# Mutating a minibinder against a nuclear transport factor 2 family protein

The target is a nuclear transport factor 2 family protein from Isoptericola.

Target sequence: MSRNADLESRLDQVESIQALHRVVAEYAHGADKRDLGRFLATFHADGVWDVGVARFVGGDQIRAAIEHQWDAQPQMHHWTTNTSITLTGRDTADGVSDVAALTQVADGRWVLSAGSYFDSFERRDGIWAIAARRAVVHSSVDLAP

Starting binder: MKKYNFTDEELEVLAEMLREFARDIEERAGDGDKVELRAISDPEDESDVRVDEDNADEVVDFLITEAGIPDIEERVRRRR

This is the structural model for those sequences.
Amino acid sequence: MSRNADLESRLDQVESIQALHRVVAEYAHGADKRDLGRFLATFHADGVWDVGVARFVGGDQIRAAIEHQWDAQPQMHHWTTNTSITLTGRDTADGVSDVAALTQVADGRWVLSAGSYFDSFERRDGIWAIAARRAVVHSSVDLAP
Amino acid sequence: MKKYNFTDEELEVLAEMLREFARDIEERAGDGDKVELRAISDPEDESDVRVDEDNADEVVDFLITEAGIPDIEERVRRRR
């Protein structure tokens, strides 16, 4: 591998990690701001959103799931932190994040939850997005009135 | 340690709530595909979701945090 090819590969790795941090952030912005286009853009069209007891496969189910959440939860606030991204190939990566979420549920009460995202990402046609996200809730607290 | 001590009838109510959620998502999606539920009894029969004392806490946590349904314990006991 030539010196220029080495430098281009290293730059691509750095840019890829930066783009993946953006994908992680855009998920939260899309969800919290009720912006369907931003939210869906973080997943590939055949992406998987796995929430443990349920698994939503593909853009139509993922759209349906977030729209259901928006109807049931008048407000959502995600803080995604401690994101650790590992490139597993030129066009593949894994990620692990901590997440805190403050959500308002149907009767107006607030729930504070703590969880993790376990992500696989793929780059397709120059675009990084979530191939699969597994969300795990570790604990939640009802912030009663 | 388990957070809830549900009867068998209450566990079945919880399972029905999860199935209702899945049907709602399927209707909204409109693509003809079923929502995959992680069933304990038969992974090839998506309609045969079984909730038991070993997974009830996970199902409750999901319904609260992802489906946004408050007071799951009260709702389960009332629907019984």
């Amino acid at each position: 591998m030539s010196r220029n090819a080495d430098l281009e590969s290293r730059l691509d790795q750095v840019e890829s990690i930066q783009a993946l941090h953006r994908v992680v952030a855009e998920y939260a912005h899309g969800a919290d701001k009720r912006d369907l286009g931003r939210f869906l853009a973080t997943f590939h069209a055949d992406g998987v959103w796995d929430v443990g007891v349920a698994r939503f496969v593909g853009g139509d189910q993922i759209r349906a799931a977030i729209e259901h959440q928006w109807d049931a939860q008048p407000q959502m606030h995600h803080w995604t932190t401690n994101t650790s991204i590992t490139l597993t190939g030129r066009d593949t990566a894994d990620g692990v994040s901590d997440v805190a979420a403050l959500t308002q549920v149907a009767d107006g009460r607030w729930v504070l939850s703590a969880g993790s995202y376990f992500d696989s990402f793929e780059r397709r046609d120059g675009i990084w997005a979530i191939a699969a996200r597994r969300a795990v809730v570790h604990s939640s607290v009802d912030l009663a009135p | 340690m388990k957070k809830y001590n549900f009867t068998d009838e209450e566990l079945e109510v919880l399972a029905e709530m999860l199935r209702e959620f899945a049907r709602d998502i399927e209707e909204r999606a409109g693509d003809g595909d079923k929502v995959e539920l992680r069933a304990i009894s038969d992974p090839e029969d998506e309609s045969d979701v079984r909730v038991d004392e070993d997974n009830a806490d996970e199902v409750v946590d999901f319904l609260i945090t992802e489906a946004g349904i408050p007071d799951i314990e009260e709702r389960v006991r009332r629907r019984r």

All structures and binding effects here are computed, not measured.

## Candidate 1

Q: What does p.Phe21His/p.Asp24Trp/p.Asp71Leu do to the starting binder, the initial template?

A: Computed binding goes down sharply. Binder His21 loses the phenylalanine's packing against target Phe56 and His68, and binder Leu71 gives up a salt bridge to target Arg109. The new tryptophan reaches target His68, but the pose shifts and binder Arg28 loses its salt bridge to target Asp71. The mutations are dropped.

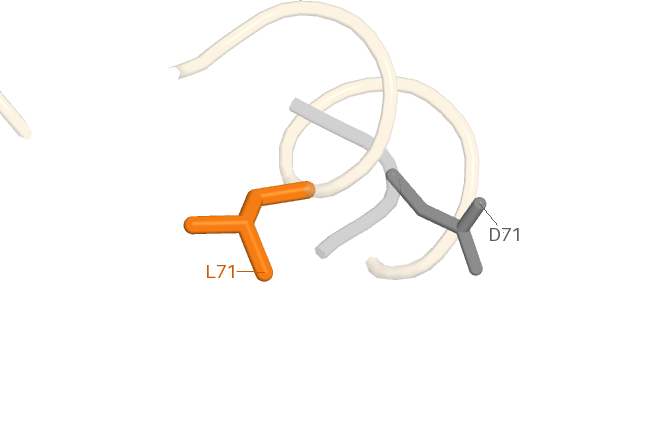
Binder p.Asp71Leu, with the old binder overlaid on the new pose, the old side chain gray and the new orange; target residues, blue elsewhere, are too distant to draw. The close-ups each come from a single predicted structure, whose polar contacts are dashed; the description keeps to bonds found in a majority of the models.

## Candidate 2

Q: How does p.Leu37Phe/p.Glu66Tyr/p.Asp71Gln fare?

A: It scores about level with the template, which stays. In the binder's second helix, Tyr66 trades hydrogen bonds to target Gln69 for packing against target Trp49 and Val51. Binder Phe37 adds contact with target Val53, while binder Gln71 touches target Arg109 without a salt bridge. Gains and losses may cancel.

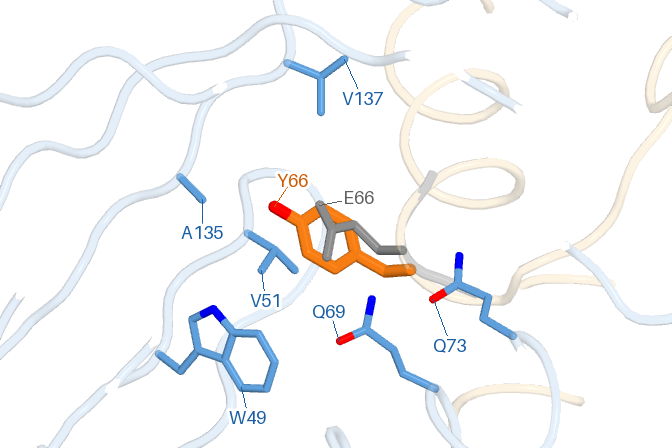
Binder p.Glu66Tyr with target Trp49, Val51 and Gln69.

## Candidate 3

Q: What follows from p.Asp31Glu/p.Glu36Leu/p.Leu37Tyr?

A: This candidate is expected to be a weaker binder. Binder loop residue Leu36 keeps the backbone hydrogen bond to target Arg55 but cannot pair with its charge, a plausible cost. Binder Glu31 loses touch with target Asp60, and binder Tyr37 meets only target Ala54, as leucine does.

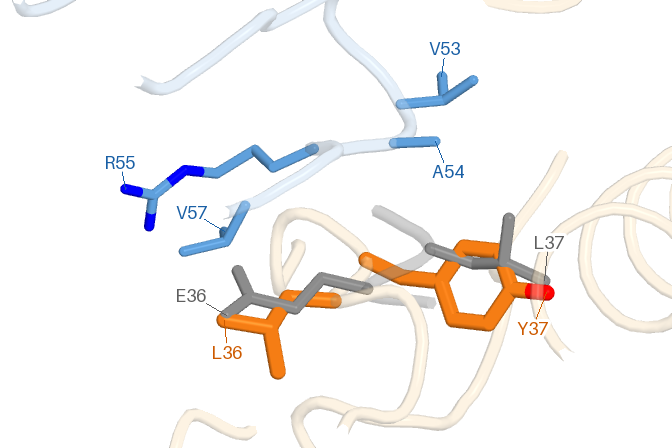
Binder p.Glu36Leu/p.Leu37Tyr beside target Ala54 and Arg55.

## Candidate 4

Q: Where does p.Asp8Glu/p.Glu46Pro/p.Glu66Phe stand?

A: It scores above the template and replaces it. Binder Glu66 offers only hydrogen bonds to target Gln69, whereas the phenylalanine settles against target Trp49, Val51, Phe56 and Gln69, with backbone hydrogen bonds to Gln69 and Gln73. Covering this largely nonpolar patch probably explains the gain, since binder positions 8 and 46 make no lasting contact, though the mutation is not tested alone. All three carry forward.

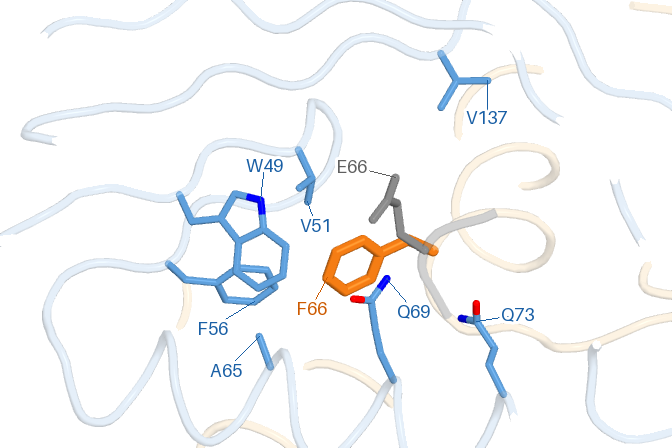
Binder p.Glu66Phe among target Trp49, Val51, Phe56 and Gln69.

## Candidate 5

Q: What is the effect of p.Ile25Val/p.Phe62Trp/p.Asp71Pro?

A: Computed binding goes down. In the binder's first helix, the shorter Val25 no longer reaches target His68, and binder Pro71 forfeits the salt bridge to target Arg109. Binder Trp62 preserves the old packing and adds a hydrogen bond to the backbone of target Val51, apparently too little to compensate.

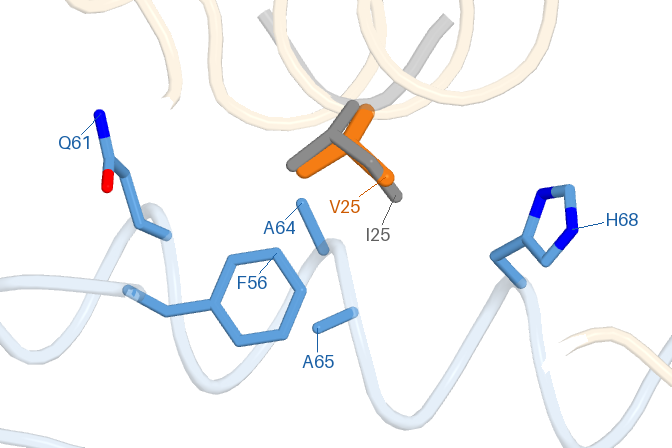
Binder p.Ile25Val with target Phe56, Ala64, Ala65 and His68.

## Candidate 6

Q: How does p.Phe21Ala/p.Arg38Met/p.Pro70Trp compare with the template?

A: It scores below it. Without the ring, binder Ala21 leaves target Phe56 and only grazes His68. Binder Met38 retains the backbone hydrogen bond to target Val53 but shifts its packing to Arg55, and binder Trp70 adds contact with target Arg109. The lost packing may outweigh these additions.

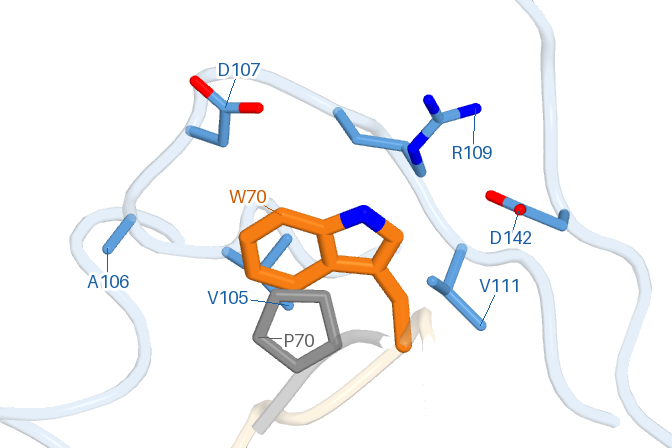
Binder p.Pro70Trp near target Val105, Asp107 and Arg109.

## Candidate 7

Q: What happens with p.Met1Val/p.Arg28Phe/p.Ala67Gln?

A: A much weaker binder is expected, and it cannot be placed reliably on the target. In the template, binder Arg28 lies against target Ala64 and His68 and pairs with target Asp71, while the other two positions hardly engage. Removing that charge is a reasonable suspect, but the new contacts are unknown.

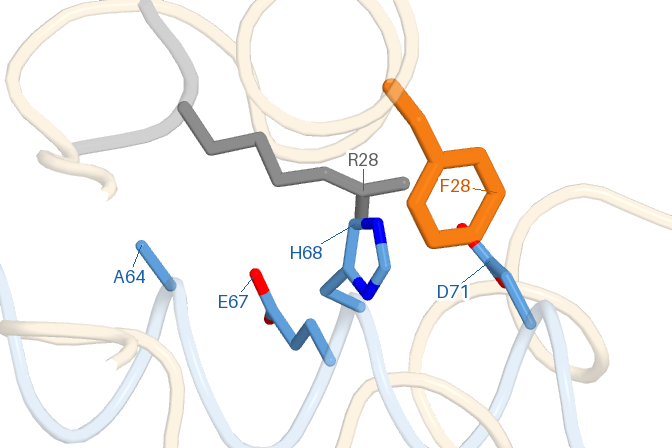
Binder p.Arg28Phe, overlaid on the template's pose, with target Ala64, His68 and Asp71.

## Candidate 8

Q: What comes of p.Glu36Lys/p.Glu58Asp/p.Phe62Ile?

A: Computed binding is essentially unchanged, so the template stays. Binder Lys36 loses the salt bridge to target Arg55 but keeps the backbone hydrogen bond. Binder Asp58 draws back from target Val53, and binder Ile62 from target Ala54. New contacts, including binder Asp61 against target Val137, may compensate; the salt bridge seems dispensable here.

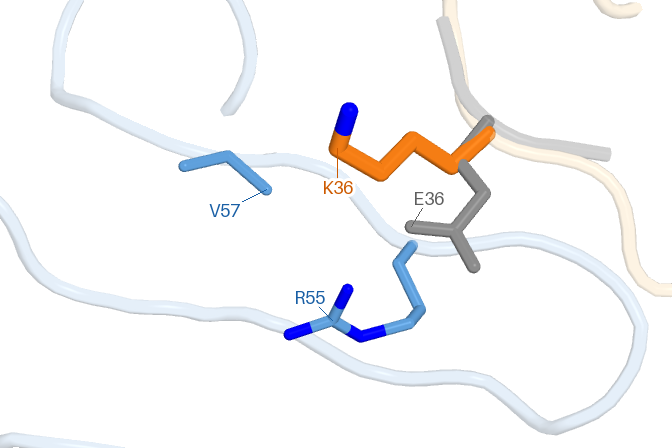
Binder p.Glu36Lys beside target Arg55 and Val57.

## Candidate 9

Q: How does p.Arg28Gln/p.Ala29Val/p.Glu36Gln turn out?

A: The candidate scores below the template. Binder Gln28 keeps target Ala64 but loses target His68 and the salt bridge to target Asp71. Both binder positions 28 and 29 lose their backbone hydrogen bonds to target Arg63. Since binder Gln36 still hydrogen-bonds to target Arg55, the first helix is the likelier source of trouble.

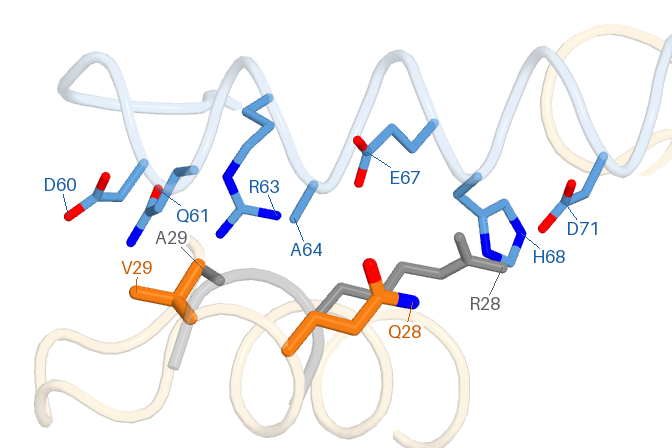
Binder p.Arg28Gln/p.Ala29Val with target Asp60, Arg63, Ala64 and Asp71.

## Candidate 10

Q: What does p.Ala29His/p.Phe62Leu/p.Asp71Trp do?

A: Computed binding goes down steeply. Binder His29 lacks alanine's backbone hydrogen bond to target Arg63, and binder Leu62 falls short of target Ala54. Binder Trp71 spreads over target Arg109, Asp142 and Ala144 but forms no salt bridge. These separate losses may add up.

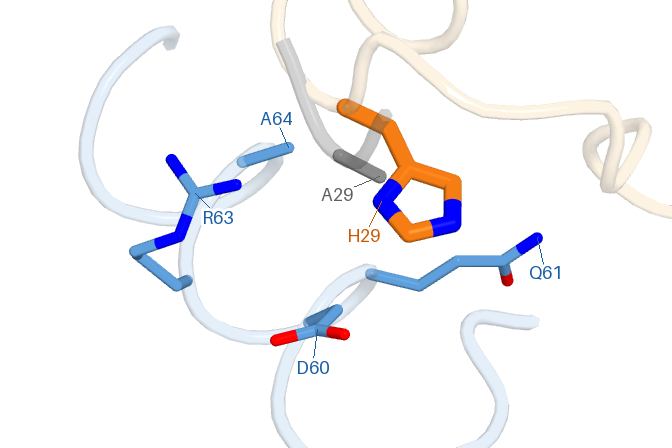
Binder p.Ala29His near target Asp60, Gln61 and Arg63.

## Candidate 11

Q: Where does p.Phe21His/p.Glu58Asp/p.Phe66Lys land?

A: It scores far below the template, with no dependable model of the complex. Both binder phenylalanines that meet target Phe56 are gone, and binder Lys66 would bring a charge to the nonpolar patch at target Trp49 and Val51. That mismatch is a possible cause, though shortening binder Glu58 near target Val53 could contribute.

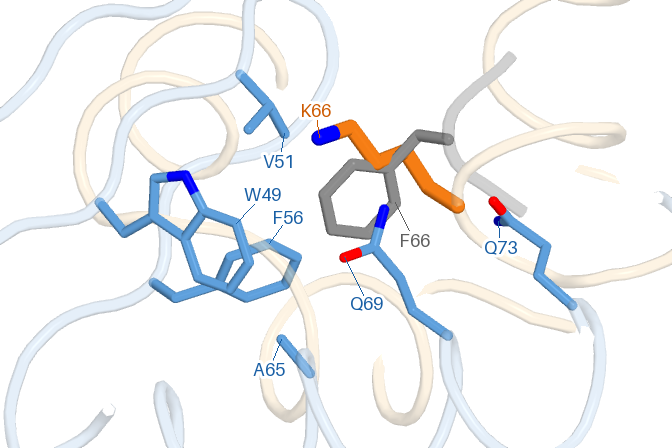
Binder p.Phe66Lys, overlaid on the template's pose, with target Trp49, Val51 and Phe56.

## Candidate 12

Q: What is predicted for p.Phe21Trp/p.Val35Met/p.Phe66Ser?

A: It is expected to be a far weaker binder, and its placement is uncertain. All three replaced binder residues touch target Phe56 in the template. Serine is probably too small to cover the patch under binder Phe66, while tryptophan and methionine may crowd their sites.

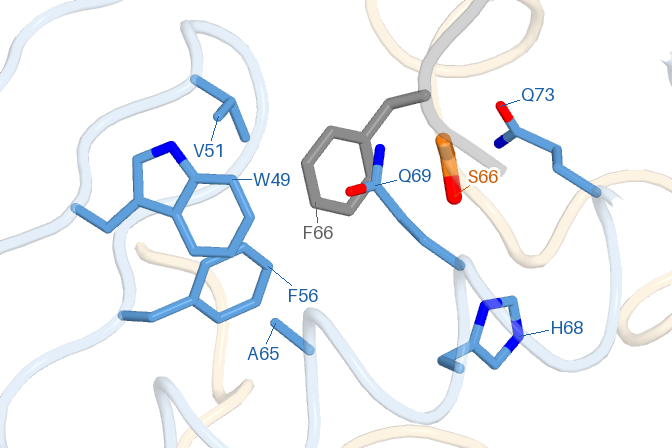
Binder p.Phe66Ser, overlaid on the template's pose, with target Trp49, Val51 and Phe56.

## Candidate 13

Q: How does the binder respond to p.Asp24Trp/p.Ala67Leu/p.Pro70Met?

A: Computed binding holds about steady, and the template is retained. Binder Trp24 adds target Ala64, binder Met70 exchanges target Asp107 for Arg109, Val111 and Asp142, and binder Leu67 remains peripheral. The extra packing may be offset as binder Ile25 and Arg28 leave target His68 and the salt bridge to target Asp71 breaks.

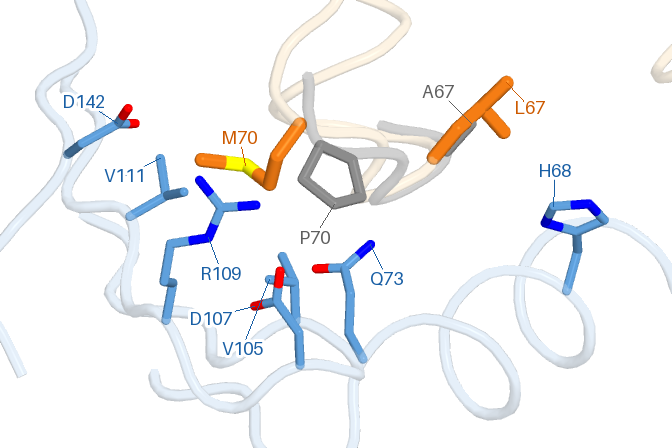
Binder p.Ala67Leu/p.Pro70Met with target His68, Val105, Arg109 and Val111.

## Candidate 14

Q: What results from p.Ala29Leu/p.Phe66Tyr/p.Ala67Leu?

A: A weaker binder is expected. Of the phenylalanine's partners, binder Tyr66 keeps only target Val51, perhaps because its hydroxyl prevents the same seating. Binder Leu29 gains target Ala64 but loses the backbone hydrogen bond to target Arg63, while binder Leu67 merely brushes the surface.

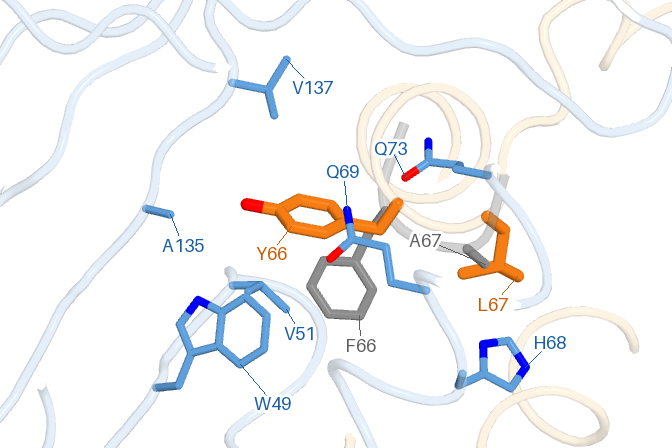
Binder p.Phe66Tyr/p.Ala67Leu near target Trp49, Val51, His68 and Gln69.

## Candidate 15

Q: How does p.Ala29Ile/p.Asp31Glu/p.Pro70Glu perform?

A: It scores below the template. Binder Ile29, like the other larger replacements for this alanine, loses the backbone hydrogen bond to target Arg63. Binder Glu31 leaves target Asp60, and binder Glu70 puts a negative charge beside target Asp107, where repulsion is likely.

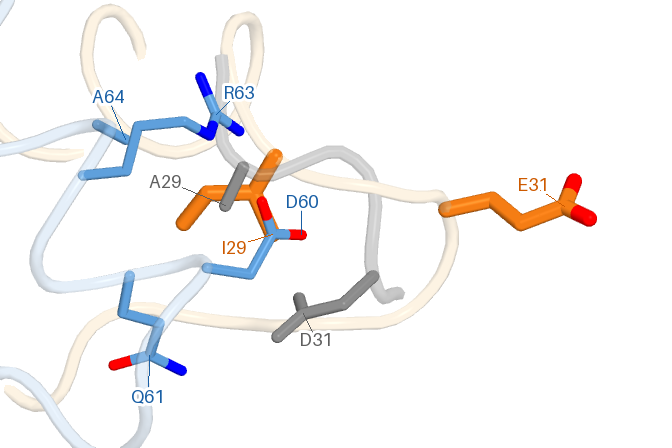
Binder p.Ala29Ile/p.Asp31Glu with target Asp60, Gln61, Arg63 and Ala64.

## Candidate 16

Q: What is the outcome of p.Asp31Tyr/p.Phe66Met/p.Gly68Ile?

A: Computed binding goes down a long way. Binder Met66 keeps target Val51 and Gln69 but misses Trp49 and Phe56, suggesting that a flexible nonpolar chain cannot stand in for the ring. Binder Tyr31 loses target Asp60. Binder Ile68 gains packing on target Ala72, although replacing glycine could strain the loop.

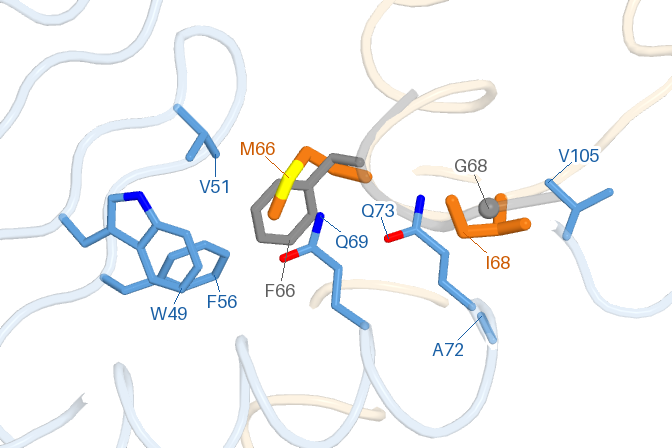
Binder p.Phe66Met/p.Gly68Ile with target Trp49, Val51, Phe56 and Ala72.

## Candidate 17

Q: How does p.Phe21Thr/p.Asp33Ala/p.Ile64Thr compare?

A: It scores roughly even with the template and is not adopted. Binder Thr21 loses target Phe56 but still rests against target His68, and the other two positions have little contact before or after. Binder Asp24 gains a hydrogen bond to target His68, which may help. An aromatic ring at binder position 21 thus appears optional in this setting.

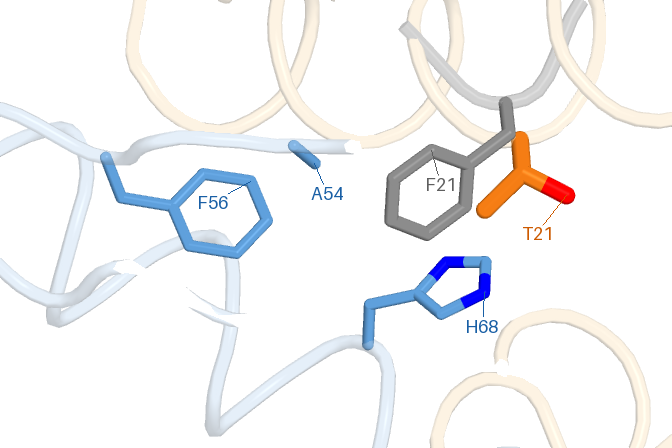
Binder p.Phe21Thr beside target Ala54, Phe56 and His68.

## Candidate 18

Q: What does p.Ile25Asn/p.Glu36Asp/p.Phe66Tyr bring?

A: This is expected to be a weaker binder. The polar binder Asn25 loses target Ala65 and His68, and binder Tyr66 again misses target Phe56. Binder Asp36 preserves each interaction with target Arg55, so poorer packing by the two helices is the likelier explanation.

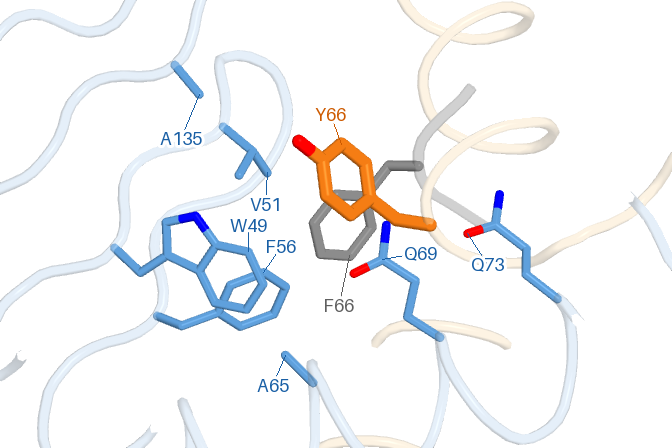
Binder p.Phe66Tyr among target Trp49, Val51, Phe56 and Gln69.

## Candidate 19

Q: What happens with p.Lys2Ser/p.Arg38Asp/p.Ser41Ala?

A: Computed binding goes up, and this candidate becomes the template. Binder Arg38 holds a positive charge near target Arg55; aspartate removes it while keeping the packing and backbone hydrogen bond with target Val53. No new salt bridge appears, so relief of repulsion is the likely reason. Binder positions 2 and 41 stay off the interface, though their share cannot be separated.

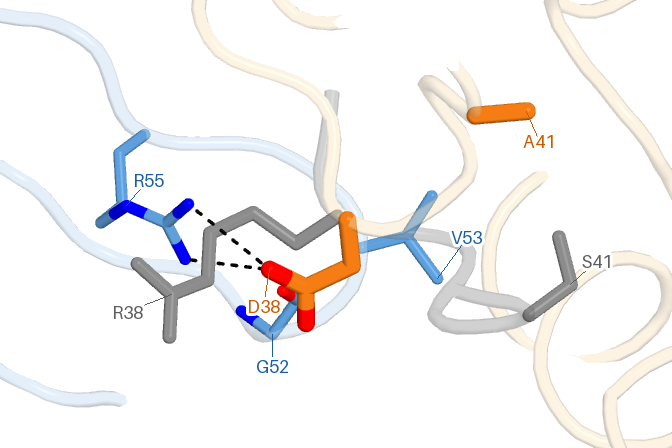
Binder p.Arg38Asp/p.Ser41Ala with target Gly52, Val53 and Arg55.

## What the target asks of a binder

The best design overall is candidate 19, which carries p.Lys2Ser/p.Asp8Glu/p.Arg38Asp/p.Ser41Ala/p.Glu46Pro/p.Glu66Phe relative to the start.

Final binder: MSKYNFTEEELEVLAEMLREFARDIEERAGDGDKVELDAIADPEDPSDVRVDEDNADEVVDFLITFAGIPDIEERVRRRR

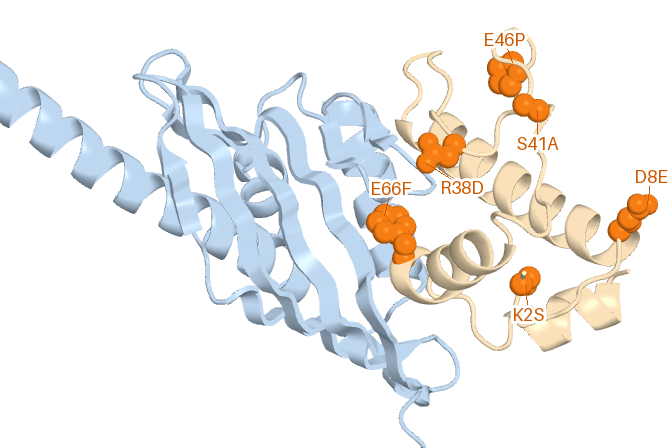
The final complex, with the target pale blue, the binder pale orange and side chains that differ from the start as orange spheres.

Because mutations come in groups, preferences at single positions are inferences. The predictions favor phenylalanine at binder position 66, covering target Trp49, Val51 and Phe56, with a nonpolar neighbor at binder position 62. Along the binder's first helix, they favor nonpolar Ile25, a small Ala29, and Arg28 facing target Asp71. Binder position 21 accepts phenylalanine or threonine, both of which reach target His68.

In the binder's loops, positions 36 and 38 pair backbone to backbone with target Arg55 and Val53, and aspartate is preferred to arginine at 38. Binder Asp71 supplies a salt bridge to target Arg109, although one candidate tolerates glutamine there.

The predictions argue against charged, small, flexible or hydroxyl-bearing replacements for binder Phe66, bulk at binder position 29, and like charges at binder positions 38 and 70, which face target Arg55 and Asp107 respectively.